The starting design was a helical minibinder of 81 residues, and how it sat on its target, thioredoxin from Galdieria, could not be predicted with any confidence. All structures and binding outcomes described here were computed, and none was measured.

Target sequence: MAITLTTAEDFEKVVLSESLVVVEFFAEWCSPCQKMEKFLEDLMKDSKYTDKKILFYRINVDTLPGIAKMVGIGAIPTFVCYRDNRKLDESVGASKSSLKKMLKKHM

Starting binder sequence: DRFLRELEGLRRQLRRERRQAPTAELEYERGKIIMTLNGLIHAYKKYLADPTDDTEEFFQNELDYFNESFREFAAVIAANQ

The first trial made the replacement Glu62→Gln in the binder's third helix. The variant's predicted affinity was lower than that of the starting design, which remained the incumbent, the best design so far. The replacement removed a negative charge while preserving the side chain's size, but neither design had a reliable pose, so no contact could explain the loss.

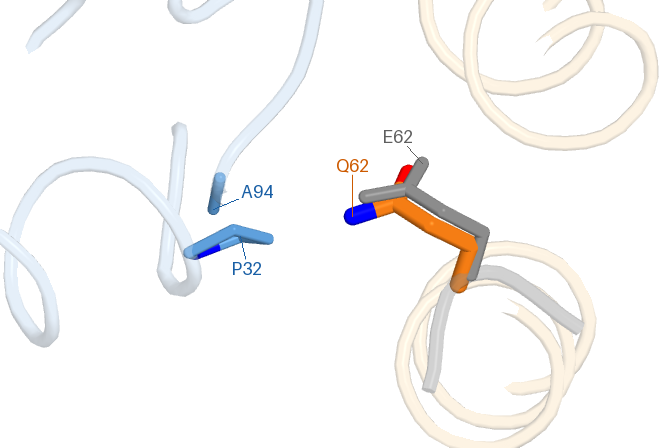
Binder Glu62→Gln is shown with the old side chain in gray, the new one in orange, and target Pro32 and Ala94 in blue. Only one of the repeated predictions is pictured each time, with dashes for its possible hydrogen bonds; some don't hold up in repeat predictions, and the text doesn't count them.

The second trial combined Lys46→Arg/Asn61→Phe, on the second and third helices respectively. If this pair went ahead, the incumbent was expected to be outperformed as a binder. A defined pose emerged, in which Arg46 formed a hydrogen bond to target Ser95 and Phe61 lay against target Pro32. Arginine offers a long reach and a broad hydrogen-bonding group, while an aromatic ring suits the nonpolar face of proline. Either replacement might have helped to settle the binder, but neither was tested alone. Both were carried forward.

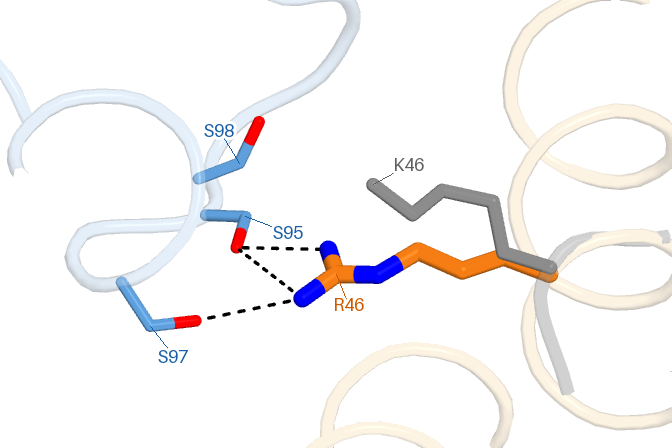
Binder Lys46→Arg is shown with target Ser95, Ser97 and Ser98.

The third trial repeated Glu62→Gln on the new incumbent. The bottom line was improved predicted binding, and the replacement was kept. Glutamate and glutamine alike only grazed target Ala94, so the contacts did not account for the gain. Set beside the first trial, the result showed that the value of a replacement could depend on the rest of the binder.

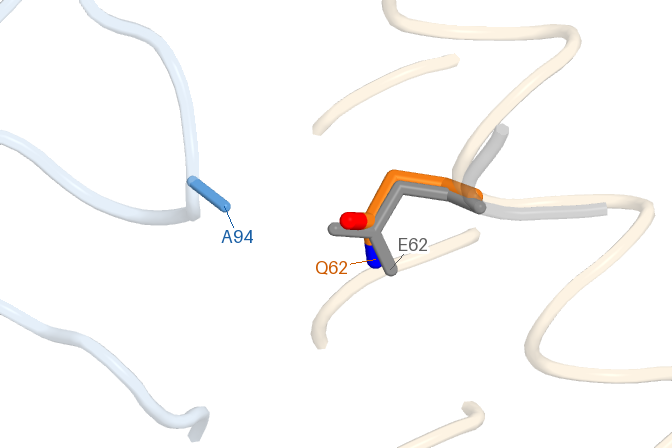
Binder Glu62→Gln is shown beside target Ala94.

The fourth trial introduced Tyr28→Arg/Tyr65→His. The variant's modelled affinity appeared far lower than the incumbent's, and it was discarded. On the second helix, Tyr28 had hydrogen-bonded to target Trp29 and Asp62 while resting against the latter. On the third, Tyr65 had leaned on target Pro32. The variant could no longer be placed reliably. Although arginine might seem a natural partner for aspartate, and histidine retains a ring, together they apparently could not stand in for the tyrosines.

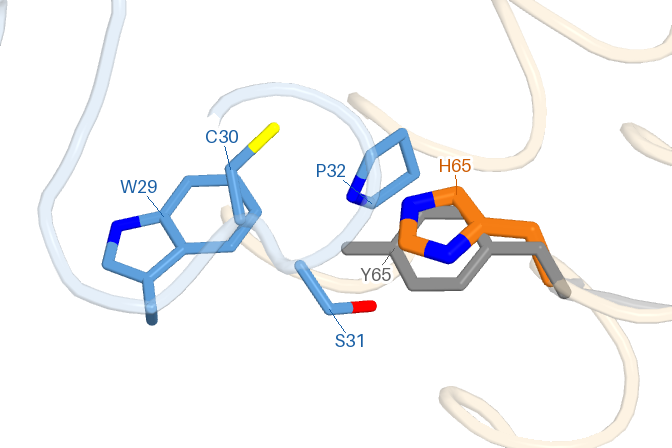
Binder Tyr65→His, laid onto the earlier design's pose, is shown with target Trp29, Cys30, Ser31 and Pro32.

The fifth trial placed Thr36→Ile in the second helix. If it were adopted, binding was predicted to weaken, so the incumbent stood. Threonine had only brushed target Trp29, whereas isoleucine packed against it. A nonpolar side chain beside tryptophan is usually an attractive arrangement, and the added contact left the poorer result unexplained.

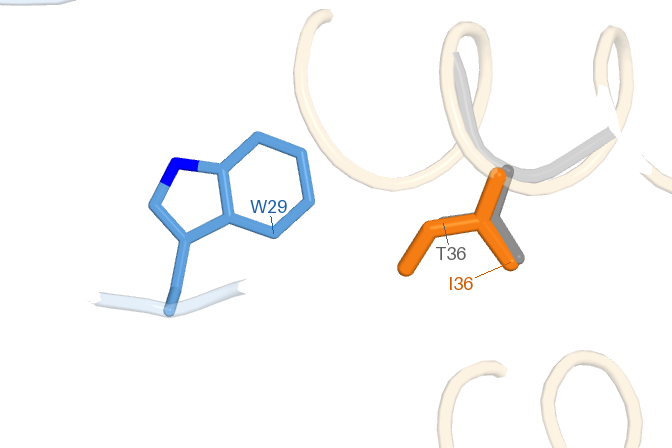
Binder Thr36→Ile is shown beside target Trp29.

The sixth trial made Ala75→Arg in the third helix. The net result was much poorer predicted binding, and alanine stayed. Neither side chain kept up any contact with the target. The large, charged arginine may have disturbed the binder's own helical packing, although the interface gave no evidence of the cause.

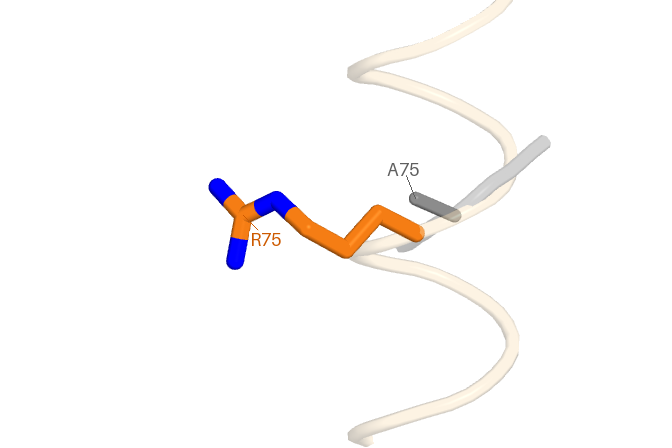
Binder Ala75→Arg is shown with no target residue close enough to be drawn.

The seventh trial tested Lys32→Leu in the second helix. Compared with the incumbent, the variant seemed to have far lower computed affinity, and it was set aside. Binder Lys32 had rested on target Trp29, and with leucine there was no dependable pose. Lysine can lay its methylene chain along an indole ring and bring a positive charge near the ring's face. The shorter, branched leucine might have fallen short in shape, charge or both.

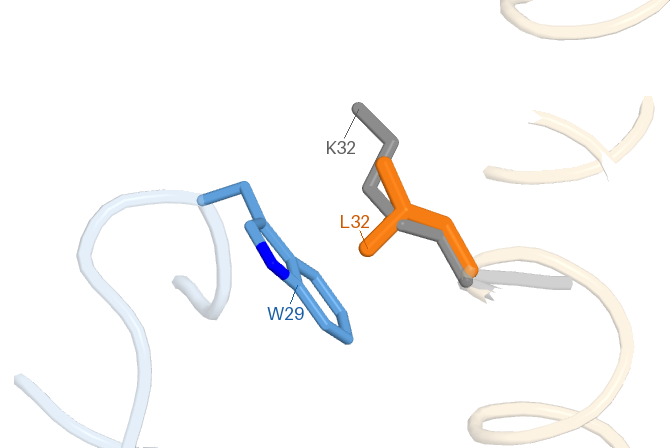
Binder Lys32→Leu, superimposed on the earlier design's pose, is shown with target Trp29.

The eighth trial tried Lys32→Met at the same site. Set against this variant, the incumbent was expected to be much the better binder, and lysine was retained. Again the packing on target Trp29 gave way to an uncertain placement. Methionine is unbranched and flexible like lysine, so branching alone was an unlikely explanation. Taken together, these replacements suggested that the charged tip or full length of lysine mattered.

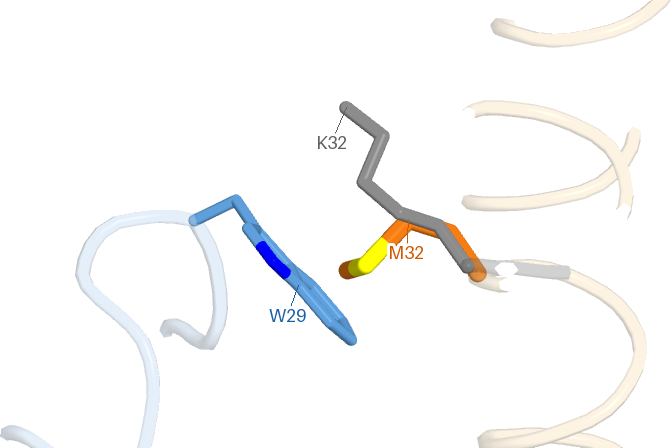
Binder Lys32→Met, laid onto the earlier design's pose, is shown with target Trp29.

The ninth trial paired Tyr47→Leu/Tyr65→Glu. The bottom line was far poorer modelled binding, and neither was kept. Tyr47, in the second helix, had made no lasting contact with the target, while Tyr65 had covered target Pro32. The variant had no well-defined position. A carboxylate is a poor match for a proline ring, which made position 65 the more obvious suspect, but an effect of Leu47 on the binder's fold could not be excluded.

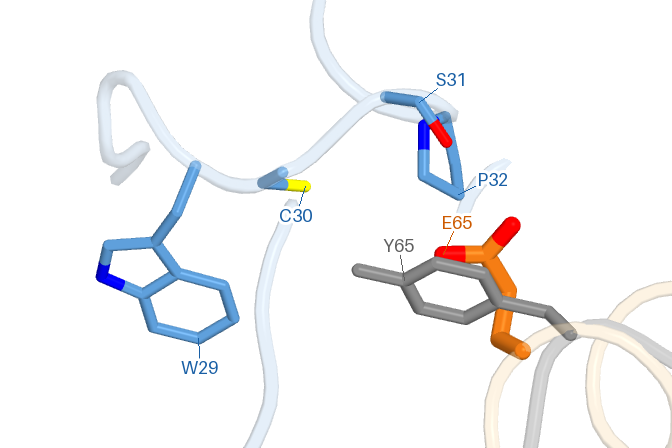
Binder Tyr65→Glu, overlaid on the earlier design's pose, is shown with target Trp29, Cys30, Ser31 and Pro32.

The tenth trial introduced Tyr28→Met/Tyr65→Leu. The variant's predicted affinity appeared far below the incumbent's, and both tyrosines stayed. The pose that had brought them against target Trp29, Asp62 and Pro32 was no longer predicted with confidence. Methionine and leucine supply nonpolar surface without a flat ring or hydroxyl group. Hydrophobicity alone therefore seemed insufficient at one or both positions.

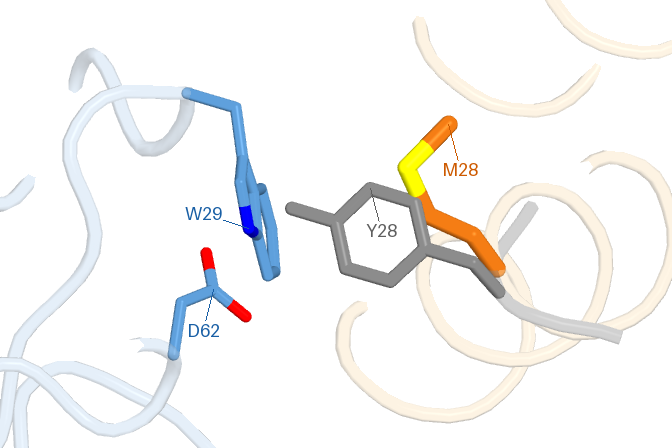
Binder Tyr28→Met, laid onto the earlier design's pose, is shown with target Trp29 and Asp62.

The eleventh trial made Asn38→Glu in the second helix. If it went ahead, binding was expected to fall far short of the incumbent's, so it was rejected. Asn38 had nestled against target Gly74 and hydrogen-bonded to its backbone, whereas the glutamate variant found no clear seat. Glycine leaves the main chain accessible to a short amide. Glutamate is longer, is charged and ordinarily cannot donate a hydrogen bond, any of which might have spoiled that fit.

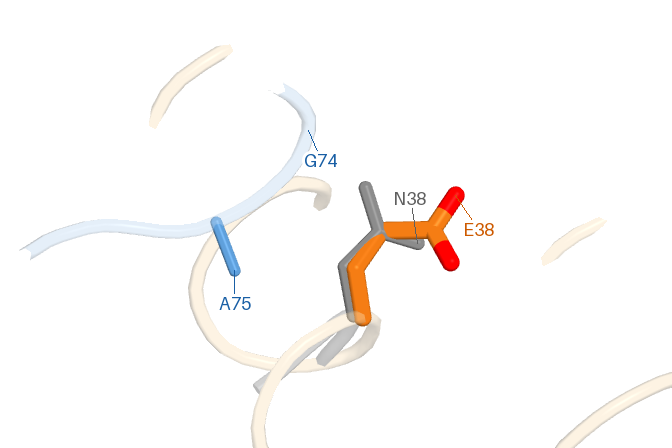
Binder Asn38→Glu, superimposed on the earlier design's pose, is shown with target Gly74 and Ala75.

The twelfth trial tested Asn38→Phe. The upshot was much poorer computed binding, and asparagine remained. In place of the close approach to target Gly74, there was once more no trustworthy pose. Since phenylalanine is neutral, charge could not explain both results at this position. The likelier common causes were excess size and loss of the amide that bonded to the target backbone.

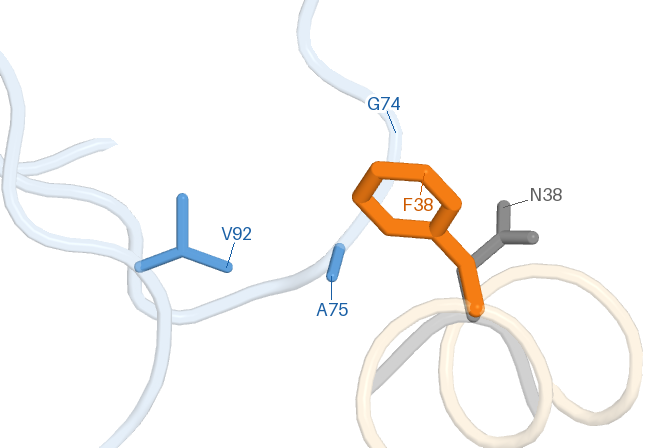
Binder Asn38→Phe, overlaid on the earlier design's pose, is shown with target Gly74, Ala75 and Val92.

The thirteenth trial placed Phe58→Glu in the third helix. The variant's predicted affinity was higher than the incumbent's, and it became the new incumbent. Phenylalanine had lain across the target loop at Gly93, Ala94 and Ser95. Glutamate touched only Ala94 but formed a hydrogen bond to its backbone, suggesting that this loop was better served by a polar partner than by broad nonpolar cover. Elsewhere, binder Asn38 gained packing against target Ala75, and binder Tyr65 gained contact with target Ser31 and a hydrogen bond to the backbone of target Trp29. Some of the benefit may thus have come from a reseating of the binder.

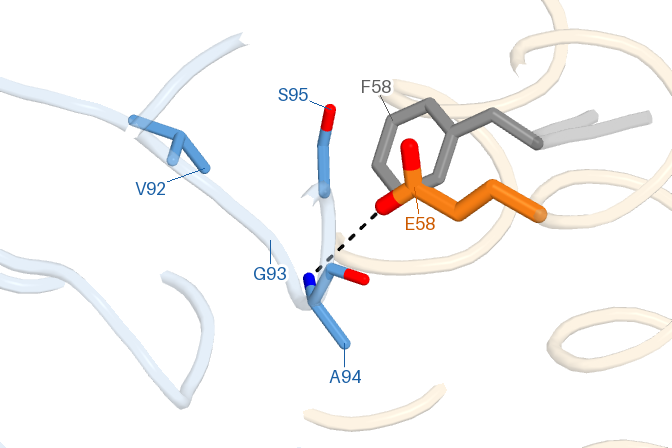
Binder Phe58→Glu is shown with target Val92, Gly93, Ala94 and Ser95.

The fourteenth trial returned to Thr36→Ile. With this replacement made, the incumbent was predicted to be outperformed, and isoleucine was carried forward. As in the fifth trial, a glancing touch on target Trp29 became firm packing. The only sequence difference between the two settings was Phe58→Glu, which had perhaps positioned the binder so that the extra nonpolar contact became useful.

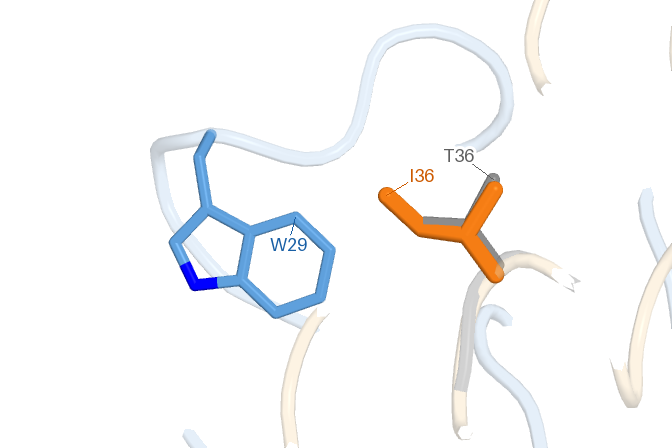
Binder Thr36→Ile is shown with target Trp29.

The fifteenth trial examined Tyr65→Leu alone. The bottom line was far poorer predicted binding, and tyrosine was kept. Leucine still reached target Pro32 but lost the packing on target Ser31 and the hydrogen bond to the backbone of target Trp29. By isolating position 65, this trial suggested that covering the proline was not enough without the reach and hydroxyl group of tyrosine.

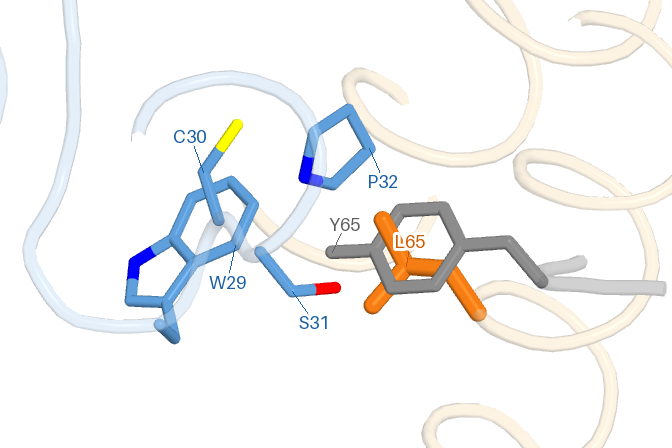
Binder Tyr65→Leu is shown with target Trp29, Cys30, Ser31 and Pro32.

The sixteenth trial combined Asn38→Ser/Tyr65→Arg. The variant's modelled affinity seemed far lower than the incumbent's, and the pair was dropped. Asn38 had engaged target Gly74 and Ala75, and Tyr65 had engaged target Trp29, Ser31 and Pro32, but the variant's placement was unresolved. Serine may have been too short and arginine a poor substitute for an aromatic ring, although their effects could not be separated.

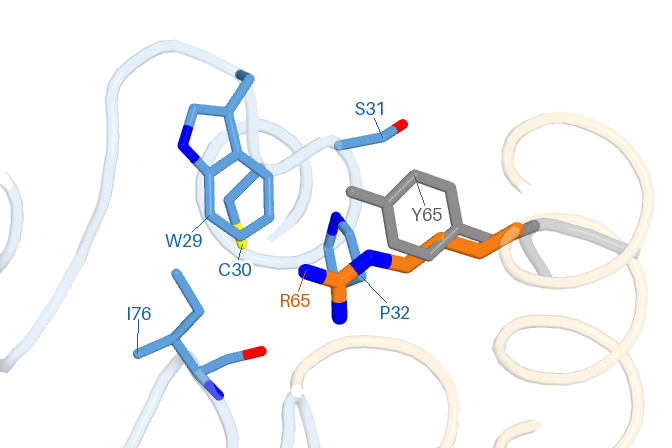
Binder Tyr65→Arg, laid onto the earlier design's pose, is shown with target Trp29, Cys30, Ser31, Pro32 and Ile76.

The best design overall came from the fourteenth trial and carried Thr36→Ile/Lys46→Arg/Phe58→Glu/Asn61→Phe/Glu62→Gln. It was predicted to bind far better than the starting design, through a confidently modelled interface on its second and third helices.

Final binder sequence: DRFLRELEGLRRQLRRERRQAPTAELEYERGKIIMILNGLIHAYKRYLADPTDDTEEEFQFQLDYFNESFREFAAVIAANQ

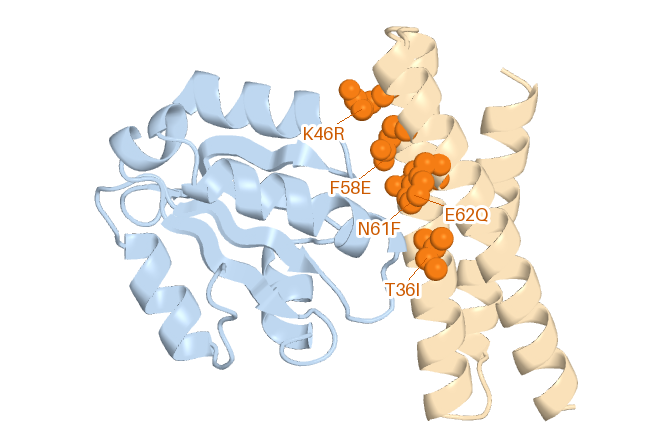
The whole final complex is shown with the target in pale blue, the binder in pale orange, and the side chains that differ from the start as orange spheres.

The predictions favored a binder that surrounded target Trp29. Binder Tyr28 hydrogen-bonded to it and to target Asp62, while the long, charged Lys32 and the nonpolar Met35 and Ile36 packed against it, the isoleucine helping only once Glu58 was present. The aromatic Phe61 and Tyr65 covered target Pro32, with Phe61 also reaching target Lys35. Binder Met35 extended to target Ala75 and Ile76, and binder His42 rested on target Val92, although neither position was varied.

Along the target's loops, the predictions favored well-placed polar groups on the binder: a short amide at 38 for the Gly74 backbone, a carboxylate at 58 for the Ala94 backbone and a tyrosine hydroxyl at 65 for the Trp29 backbone. Arg46, which bonded to target Ser95, was favored jointly with Phe61, and Gln62 was preferred once that pair was in place. The predictions disfavored leucine or methionine at binder position 32, glutamate or phenylalanine at 38, arginine at 75, and every variant that gave up Tyr28 or Tyr65.